Interviewer: How does a small helical binder grip a surface where hydrophobic side chains and exposed charges sit side by side? That is the problem posed by this site on a Roadblock/LAMTOR2 domain-containing protein from Asanoa.

The target sequence is: MDTDRAIAAALRALREVPDVIGSVLAGPDGLLISSDVDRVEPDTVAAMAAATVGLGRRFAETVGLGLHRETVIQADGGCLVSYAAGAALLTVVAMPQANLALVHHTSRTVAHRLGVLVEELAAQPPGRAPGGNPPPAPPARDPLPRRNTRPTGSGRPSAARS

The starting 80-residue minibinder is: SKKDEKRARQQVAVRKLTKELFAEADEIIAAYKKKLKEIEDSGLGGKDKEKEEAKALAAFVKAMLKLAAKYFAKLLKVFE

Co-folded model of the target and the binder:
């Protein structure tokens, strides 16, 4: 399975949790890796999540609370929950009534898988987009060169079509 | 395309701002830890030590809040 497709599928699986409405995967430098959101600008979310979580991690460690686990922002219009995904960061967007215990349970599992996939993606040599009927994949970068991925062309329909 | 060029400029700016934020945060943390060590080495005890530790914590919190406000203001301008 193509690593970029596996990442996209993992993000789509989060929508199976009730009241989850999307997610964004970002590098620790604030650059977008992949997203599955509507009506939210994913590059902005990636940048703001990396900053918020980076400061939160530093606060927790500085005051002696230990390692960062997750960051939760609850607002009238919804909530944002950020999890470590290896070196990357998964931010889940949910409705305000979402069951956070259920969101945490599933999101930690998905974040772990995303961390493995991001590591695989970073190990790929930089290259031209792969062919096929899917939209071209962006090239890799260093250390996380961001040729990813915002081919907005999620225009690849069901893979089984011909 | 002009859209791709704008996004590339935003990505460069985000990477730069994120690096600057963490560098400045790490400096503020280092200054706080240094101040706590100075208090510990000063021989203060009891209430005097607690007072100096509270002042150091207050300065640390103030500096971090100021940094956060500055950073997010700059970040919003990137996506204007």
């Amino acid at each position: 399975m193509d690593t970029d497709r596996a990442i996209a599928a993992a993000l789509r699986a989060l929508r199976e949790v009730p009241d989850v409405i999307g997610s964004v995967l970002a590098g620790p430098d604030g650059l977008l890796i992949s997203s599955d959101v509507d009506r939210v600008e994913p590059d902005t979310v990636a940048a703001m999540a990396a900053a918020t979580v980076g400061l939160g991690r530093r606060f927790a460690e500085t005051v002696g609370l230990g390692l960062h686990r997750e960051t939760v922002i609850q607002a009238d219009g919804g909530c944002l929950v950020s999890y470590a995904a290896g070196a990357a960061l998964l931010t889940v967007v949910a409705m305000p009534q979402a069951n956070l215990a259920l969101v945490h349970h599933t999101s930690r599992t998905v974040a772990h898988r995303l961390g493995v996939l991001v590591e695989e993606l970073a190990a790929q040599p930089p290259g031209r987009a792969p062919g096929g009927n899917p939209p071209p994949a962006p090239p890799a970068r260093d250390p996380l060169p961001r040729r990813n991925t915002r081919p907005t062309g999620s225009g690849r329909p069901s893979a089984a079509r011909s | 395309s002009k859209k791709d060029e704008k996004r590339a400029r935003q990505q460069v700016a985000v990477r730069k701002l994120t690096k600057e934020l963490f560098a400045e945060a790490d400096e503020i943390i280092a200054a706080y830890k240094k101040k706590l060590k100075e208090i510990e080495d000063s021989g203060l005890g009891g209430k005097d030590k607690e007072k100096e530790e509270a002042k150091a914590l207050a300065a640390f919190v103030k500096a971090m809040l100021k940094l956060a406000a500055k950073y997010f203001a700059k970040l919003l301008k990137v996506f204007e």

Designer: The structures and the changes in binding all come from computation, and no measurement confirms them. The target presents a helical face running from Asp43 to Val63, beside a loop from Pro28 to Leu32. The binder's first helix spans both, while its second lies against the helical face.

Interviewer: The first round changes the binder with p.Phe22Met and p.Phe79Glu. Does that leave binding unchanged?

Designer: No, predicted binding goes down, so the starting design remains the running best. Phe22, in the first helix, rests on the target's Gly54 and Arg58. Phe79, in the second, covers the target's Asp43, Thr44 and Ala47. The variant has no reliable pose. Losing either ring could matter, as could putting a negative charge near Asp43, but the substitutions cannot be judged separately.

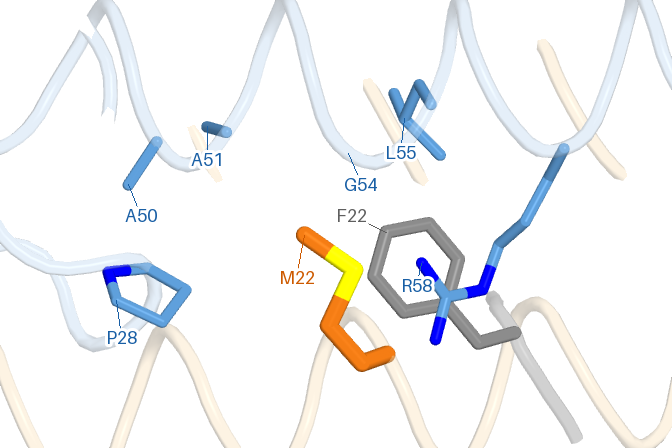
The binder's p.Phe22Met near target Gly54 and Arg58, with the old side chain gray, the new one orange and target residues blue. The close-ups each come from a single predicted structure, whose polar contacts are dashed; the discussion ignores those that don't recur across predictions.

Interviewer: State how p.Leu57Phe alters the interaction with the target.

Designer: The predicted interaction is enhanced, and this becomes the running best. Leu57, in the second helix, makes no lasting contact, whereas phenylalanine reaches the target's Val63. The larger side chain probably extends the hydrophobic contact to that end of the site.

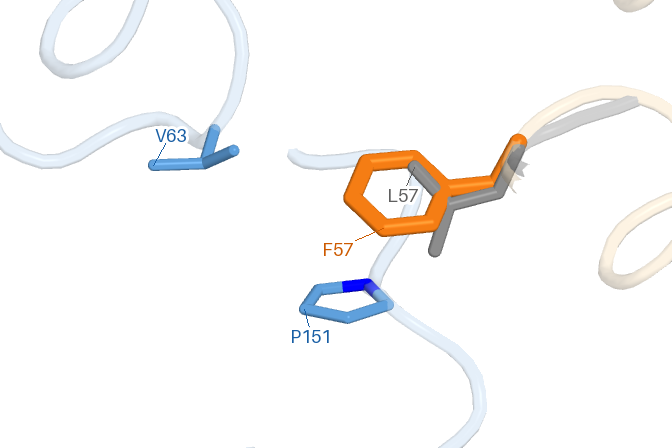
The p.Leu57Phe substitution near target Val63 and Pro151, with the old binder laid onto the new pose.

Interviewer: Could p.Arg15Asp with p.Leu21Ile weaken the interaction?

Designer: Yes, the prediction is weaker binding, and neither is kept. Both sit in the first helix. Arg15 forms a salt bridge with the target's Asp29 and touches its Leu31, while Leu21 lies against its Ala51 and Leu55. The variant cannot be placed with confidence. Aspartate may repel Asp29, and isoleucine, which branches nearer the backbone, may fit less well. Either could be responsible.

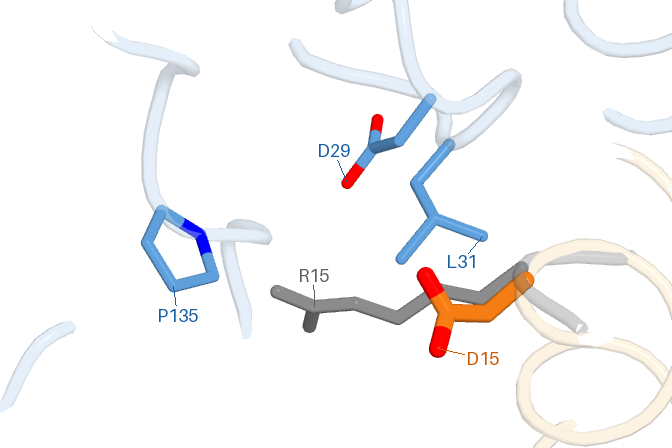
The p.Arg15Asp substitution near target Asp29 and Leu31, with the variant laid onto the earlier pose.

Interviewer: Claim: the p.Thr18Ile variant and the running best bind about equally. True or false?

Designer: False; the variant is predicted to bind far better and becomes the running best. Thr18, in the first helix, touches the target's Asp29 and hydrogen-bonds to its backbone. Isoleucine gives up that bond but stays against Asp29 and also reaches the target's Ala51. Elsewhere, the binder's Leu76 now meets the target's Met48. Nonpolar bulk between loop and helix seems worth more here than the hydrogen bond.

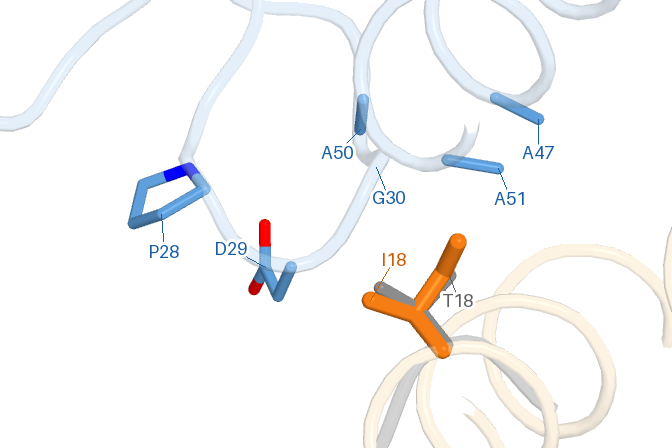
The p.Thr18Ile substitution among target residues including Asp29 and Ala51.

Interviewer: Does p.Phe72Asp leave binding unchanged?

Designer: Yes, predicted binding is about the same, and the running best stays. Phe72, in the second helix, lies across the target's Met48, Ala51 and Thr52, while aspartate only grazes Met48. The contacts do not explain why losing so much costs so little. Apparently a ring can touch the target without being essential.

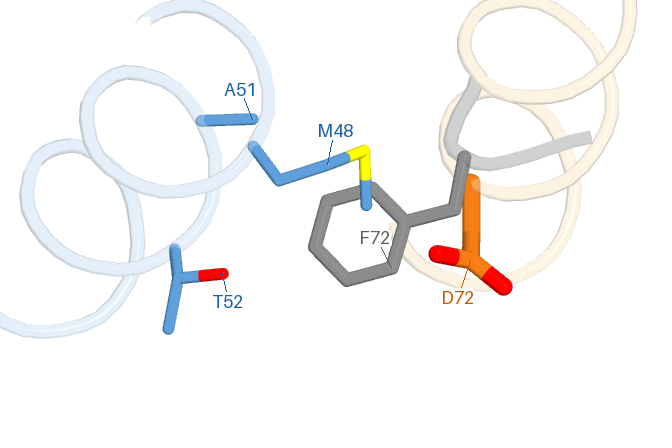
The p.Phe72Asp substitution beside target Met48, Ala51 and Thr52.

Interviewer: How do p.Val14His and p.Leu76Glu together alter the interaction?

Designer: The predicted interaction is greatly diminished, so both are dropped. Val14, in the first helix, nestles against the target's Gly30, Leu31 and Ala47, and Leu76, in the second, touches its Met48. No dependable pose emerges for the variant. Each substitution puts a polar group into a nonpolar contact, and this round cannot divide the blame.

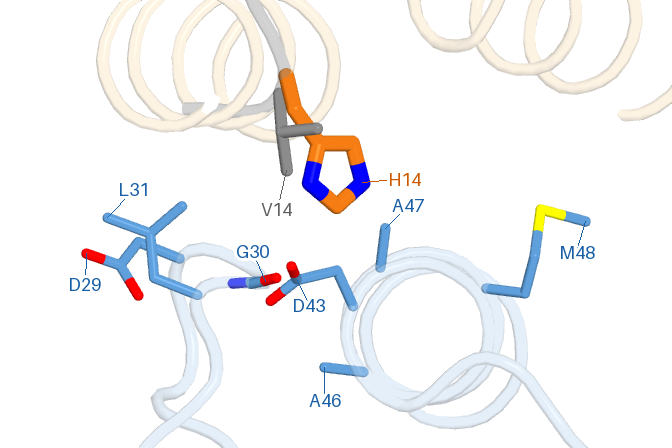
The p.Val14His substitution near target Gly30, Leu31 and Ala47, with the double variant laid onto the earlier pose.

Interviewer: Could p.Val14His alone weaken the interaction?

Designer: Yes, it is expected to weaken it severely, and it is not kept. Again the binder has no trustworthy placement, so histidine is enough to do the damage. Its ring is probably too large or too polar for the space that valine fills between the target's Gly30, Leu31 and Ala47. The effect of glutamate at binder position 76 remains unknown.

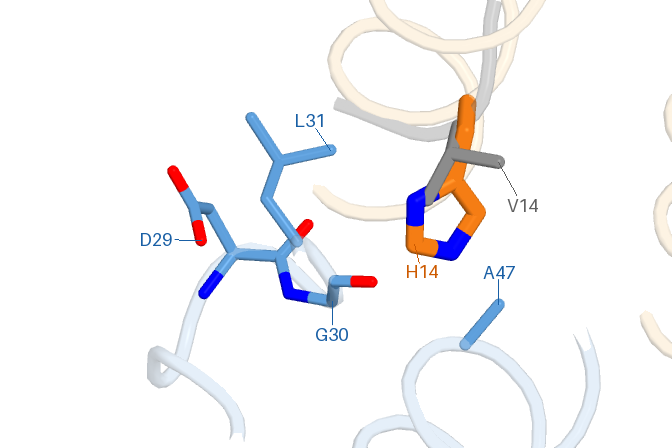
The single p.Val14His variant laid onto the earlier pose, near target Gly30, Leu31 and Ala47.

Interviewer: Claim: the p.Asp26Arg variant binds about as well as the running best. True or false?

Designer: False; predicted binding is far worse, and Asp26 stays. From the first helix it forms a salt bridge with the target's Arg58. With arginine there, the pose becomes uncertain. The likely reason is that an attractive pair of charges has turned into a repulsive one.

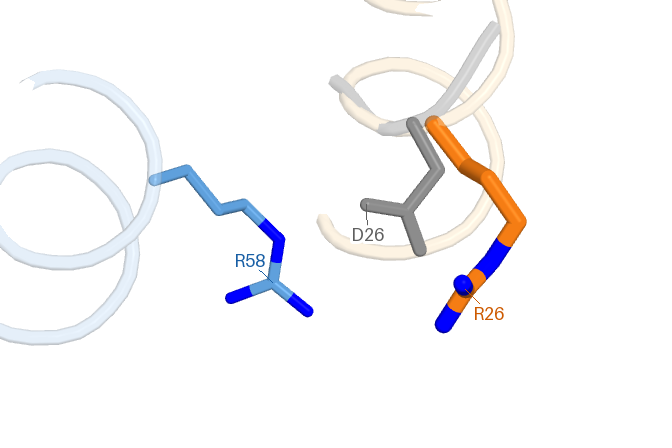
The p.Asp26Arg substitution near target Arg58, with the variant laid onto the earlier pose.

Interviewer: Does p.Ile18Lys leave binding unchanged?

Designer: No, predicted binding falls sharply, and Ile18 stays. Isoleucine sits against the target's Asp29 and Ala51, whereas the lysine variant finds no convincing pose. A nearby aspartate might seem to invite a positive charge, but burying a charge is costly. Taken together, threonine, isoleucine and lysine suggest that this spot prefers compact, nonpolar bulk.

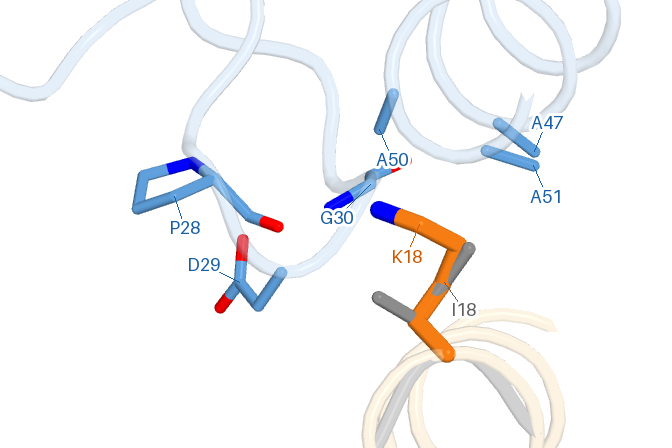
The p.Ile18Lys substitution near target Asp29 and Ala51, with the variant laid onto the earlier pose.

Interviewer: State how p.Arg7Gln with p.Phe72Leu alters the interaction.

Designer: It is greatly diminished in the prediction, and the running best stands. Arg7, in the first helix, forms a salt bridge with the target's Asp43, while glutamine holds no steady contact. Leu72 keeps the target's Met48 but loses Ala51 and Thr52, and the binder's Phe22 also loses a contact with Ala51. Since position 72 tolerates aspartate, I suspect the missing salt bridge, though this pair does not isolate it.

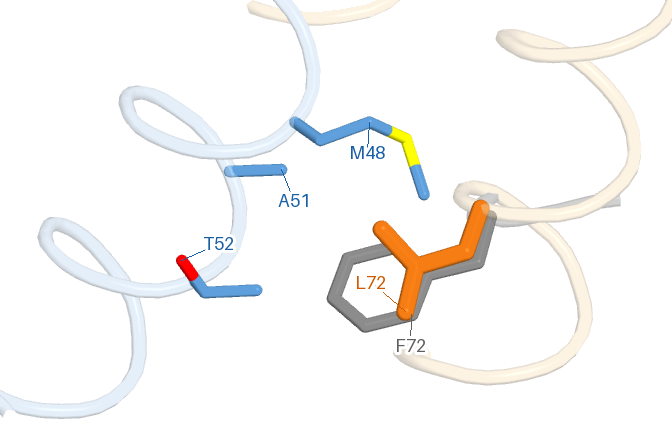
The p.Phe72Leu substitution beside target Met48, Ala51 and Thr52.

Interviewer: Could p.Lys62Ser with p.Phe72Asp weaken the interaction?

Designer: Unlikely; the pair is predicted to strengthen it, and both enter the running best. At binder position 62, in the second helix, neither lysine nor serine has a stable contact with the target. Asp72 again only brushes the target's Met48, and the binder's Leu76 loses its contact there. Because p.Phe72Asp alone makes little difference, the gain seems to need Ser62, by itself or in combination. The contacts do not show why.

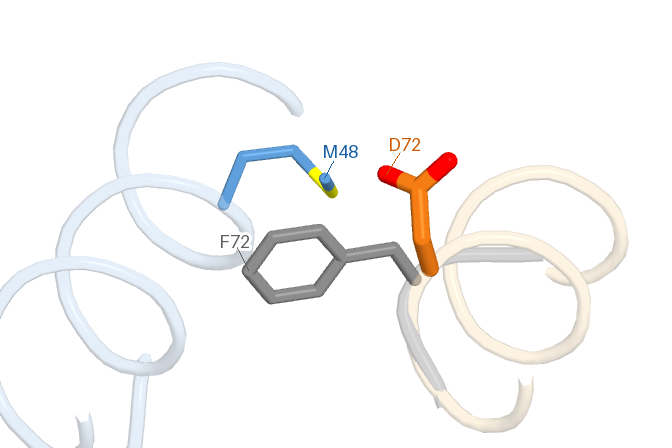
The p.Phe72Asp substitution beside target Met48, with the old binder laid onto the new pose.

Interviewer: Claim: a variant with p.Arg7Ala and p.Phe22Gln binds about as well as the running best. True or false?

Designer: False; it is predicted to bind far worse and is set aside. Alanine cannot form Arg7's salt bridge with the target's Asp43, and glutamine lacks the ring that Phe22 lays over the target's Gly54 and Arg58. The variant has no well-defined pose, and either loss could account for that.

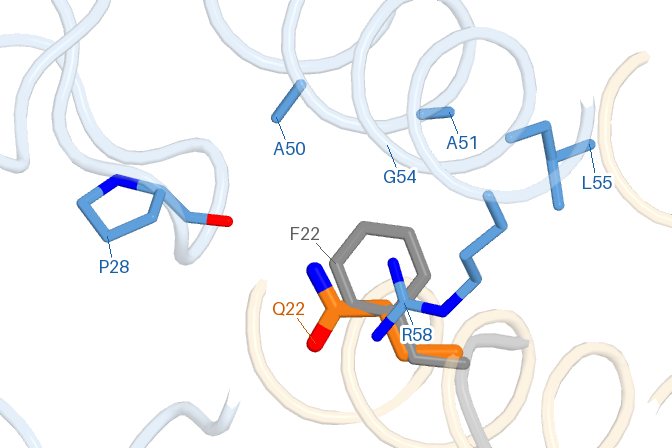
The p.Phe22Gln substitution near target Gly54 and Arg58, with the variant laid onto the earlier pose.

Interviewer: Does p.Ala31Glu leave binding unchanged?

Designer: Yes, it is essentially unchanged in the prediction, and the substitution is not carried forward. This first-helix position makes no persistent contact with the target as either residue, so the new charge probably just faces solvent.

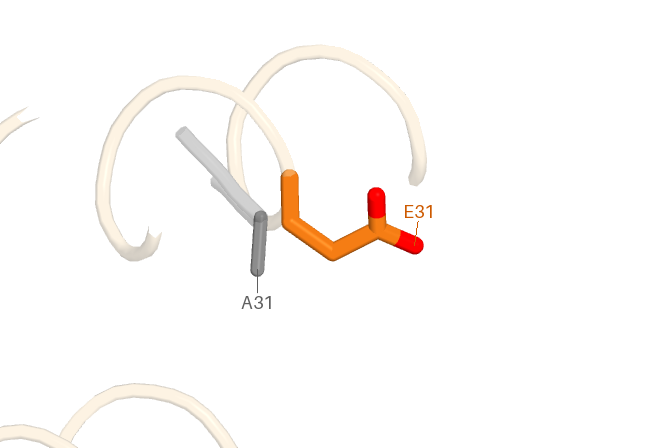
The p.Ala31Glu substitution, with no target residue close enough to draw.

Interviewer: How does p.Asp41Glu alter the interaction?

Designer: It leaves the predicted strength about the same, so the running best stays. The pose shifts, but neither residue at this first-helix position engages the target. Lengthening the side chain while keeping its charge seems to matter little here.

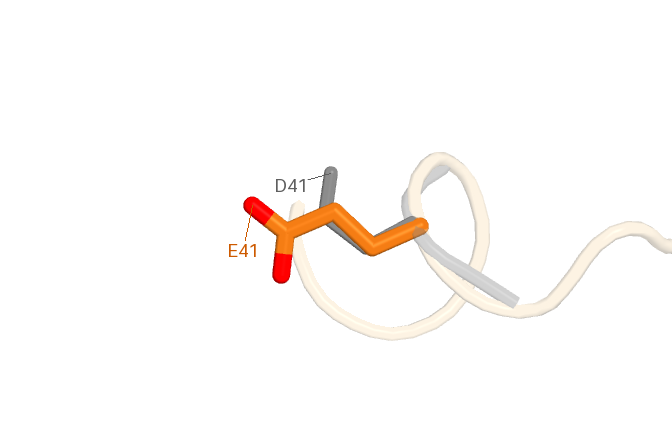
The p.Asp41Glu substitution, with the old binder laid onto the new pose and no target residue close enough to draw.

Interviewer: Could p.Phe22Leu weaken the interaction?

Designer: Yes, weaker binding is predicted, and Phe22 stays. Leucine still touches the target's Gly54 and Arg58, and the binder's Met64 even gains a contact with the target's Phe59. Keeping the same partners is evidently not enough. A flat ring probably covers the surface left open by glycine, and lies along arginine, better than leucine does. That would also fit the earlier methionine and glutamine variants.

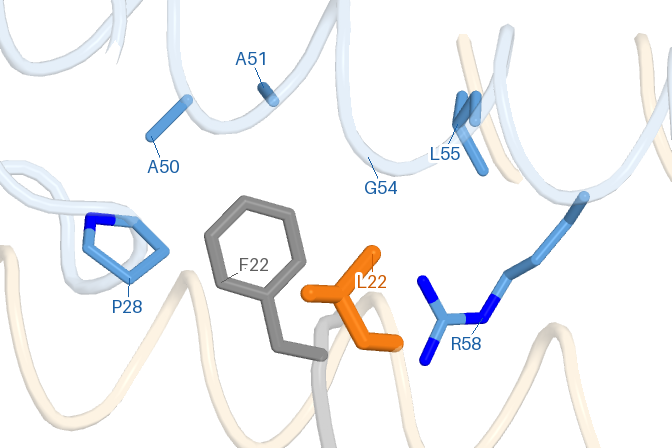
The p.Phe22Leu substitution among target residues including Gly54 and Arg58.

Interviewer: Claim: a variant with p.Val12Ala and p.Leu65Ala binds about as well as the running best. True or false?

Designer: True, the predictions are about equal, and the pair is not adopted. Position 12 in the first helix and position 65 in the second have no regular contact with the target before or after. The pose moves and the binder's Asp72 settles against the target's Met48, with no clear benefit.

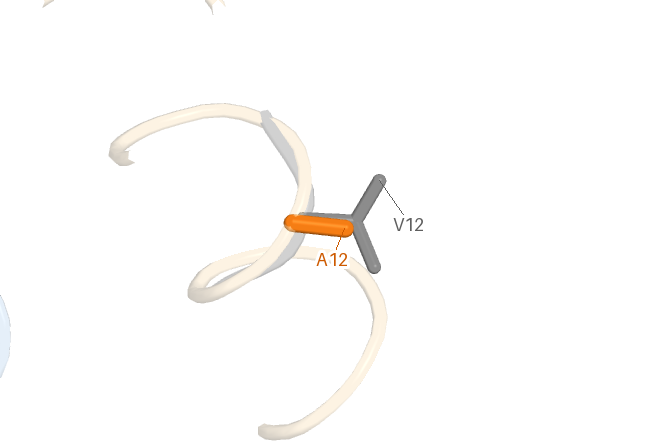
The p.Val12Ala substitution, with the old binder laid onto the new pose and no target residue close enough to draw.

Interviewer: Does p.Tyr32Gln leave binding unchanged?

Designer: No, predicted binding drops steeply, and Tyr32 stays. This first-helix residue leans on the target's Thr62, and glutamine fails to hold that contact. The broad ring probably helps secure this end of the interface.

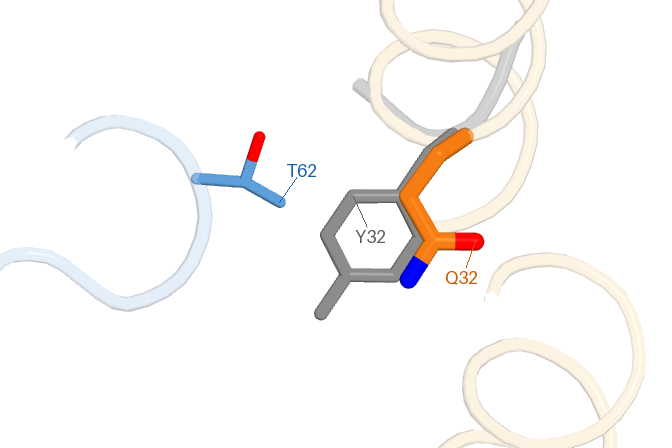
The p.Tyr32Gln substitution beside target Thr62.

Interviewer: Which design comes out best overall?

Designer: The one carrying p.Thr18Ile, p.Leu57Phe, p.Lys62Ser and p.Phe72Asp. It is predicted to bind far better than the starting design, with a confidently modelled interface.

Its sequence is: SKKDEKRARQQVAVRKLIKELFAEADEIIAAYKKKLKEIEDSGLGGKDKEKEEAKAFAAFVSAMLKLAAKYDAKLLKVFE

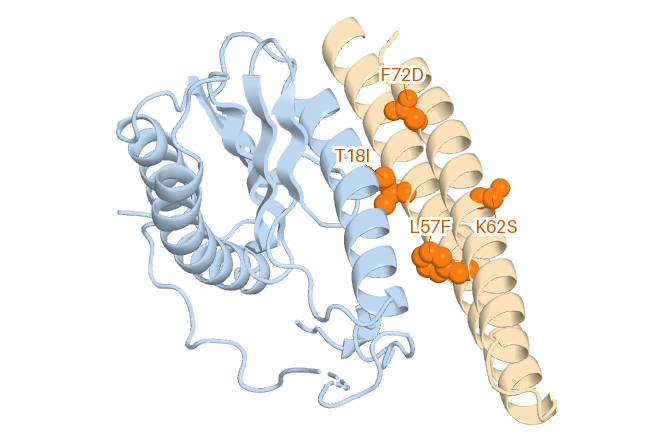
The whole final complex, with the target pale blue, the binder pale orange and the side chains that differ from the start as orange spheres.

Interviewer: What does this target want from a binder?

Designer: The predictions favor a nonpolar middle with matched charges around it. On the binder's first helix, that means a small hydrophobic residue at 14 against the target's Gly30, Leu31 and Ala47, and isoleucine at 18 between its Asp29 and Ala51. Aromatic rings are favored at binder position 22 over Gly54 and Arg58, at 32 against Thr62, and at 57 against Val63.

The binder's Asp26 should keep its negative charge facing the target's Arg58. Its Arg7 and Arg15, paired with the target's Asp43 and Asp29, also look worth keeping, as do the contacts of the binder's Leu21 and Phe79, although these change only in pairs of substitutions. Position 72 needs no ring, and positions 12, 31, 41 and 65 tolerate the changes tried. The predictions argue against a bulky polar residue at 14, lysine at 18, a reversed charge at 26, and giving up the rings at 22 or 32.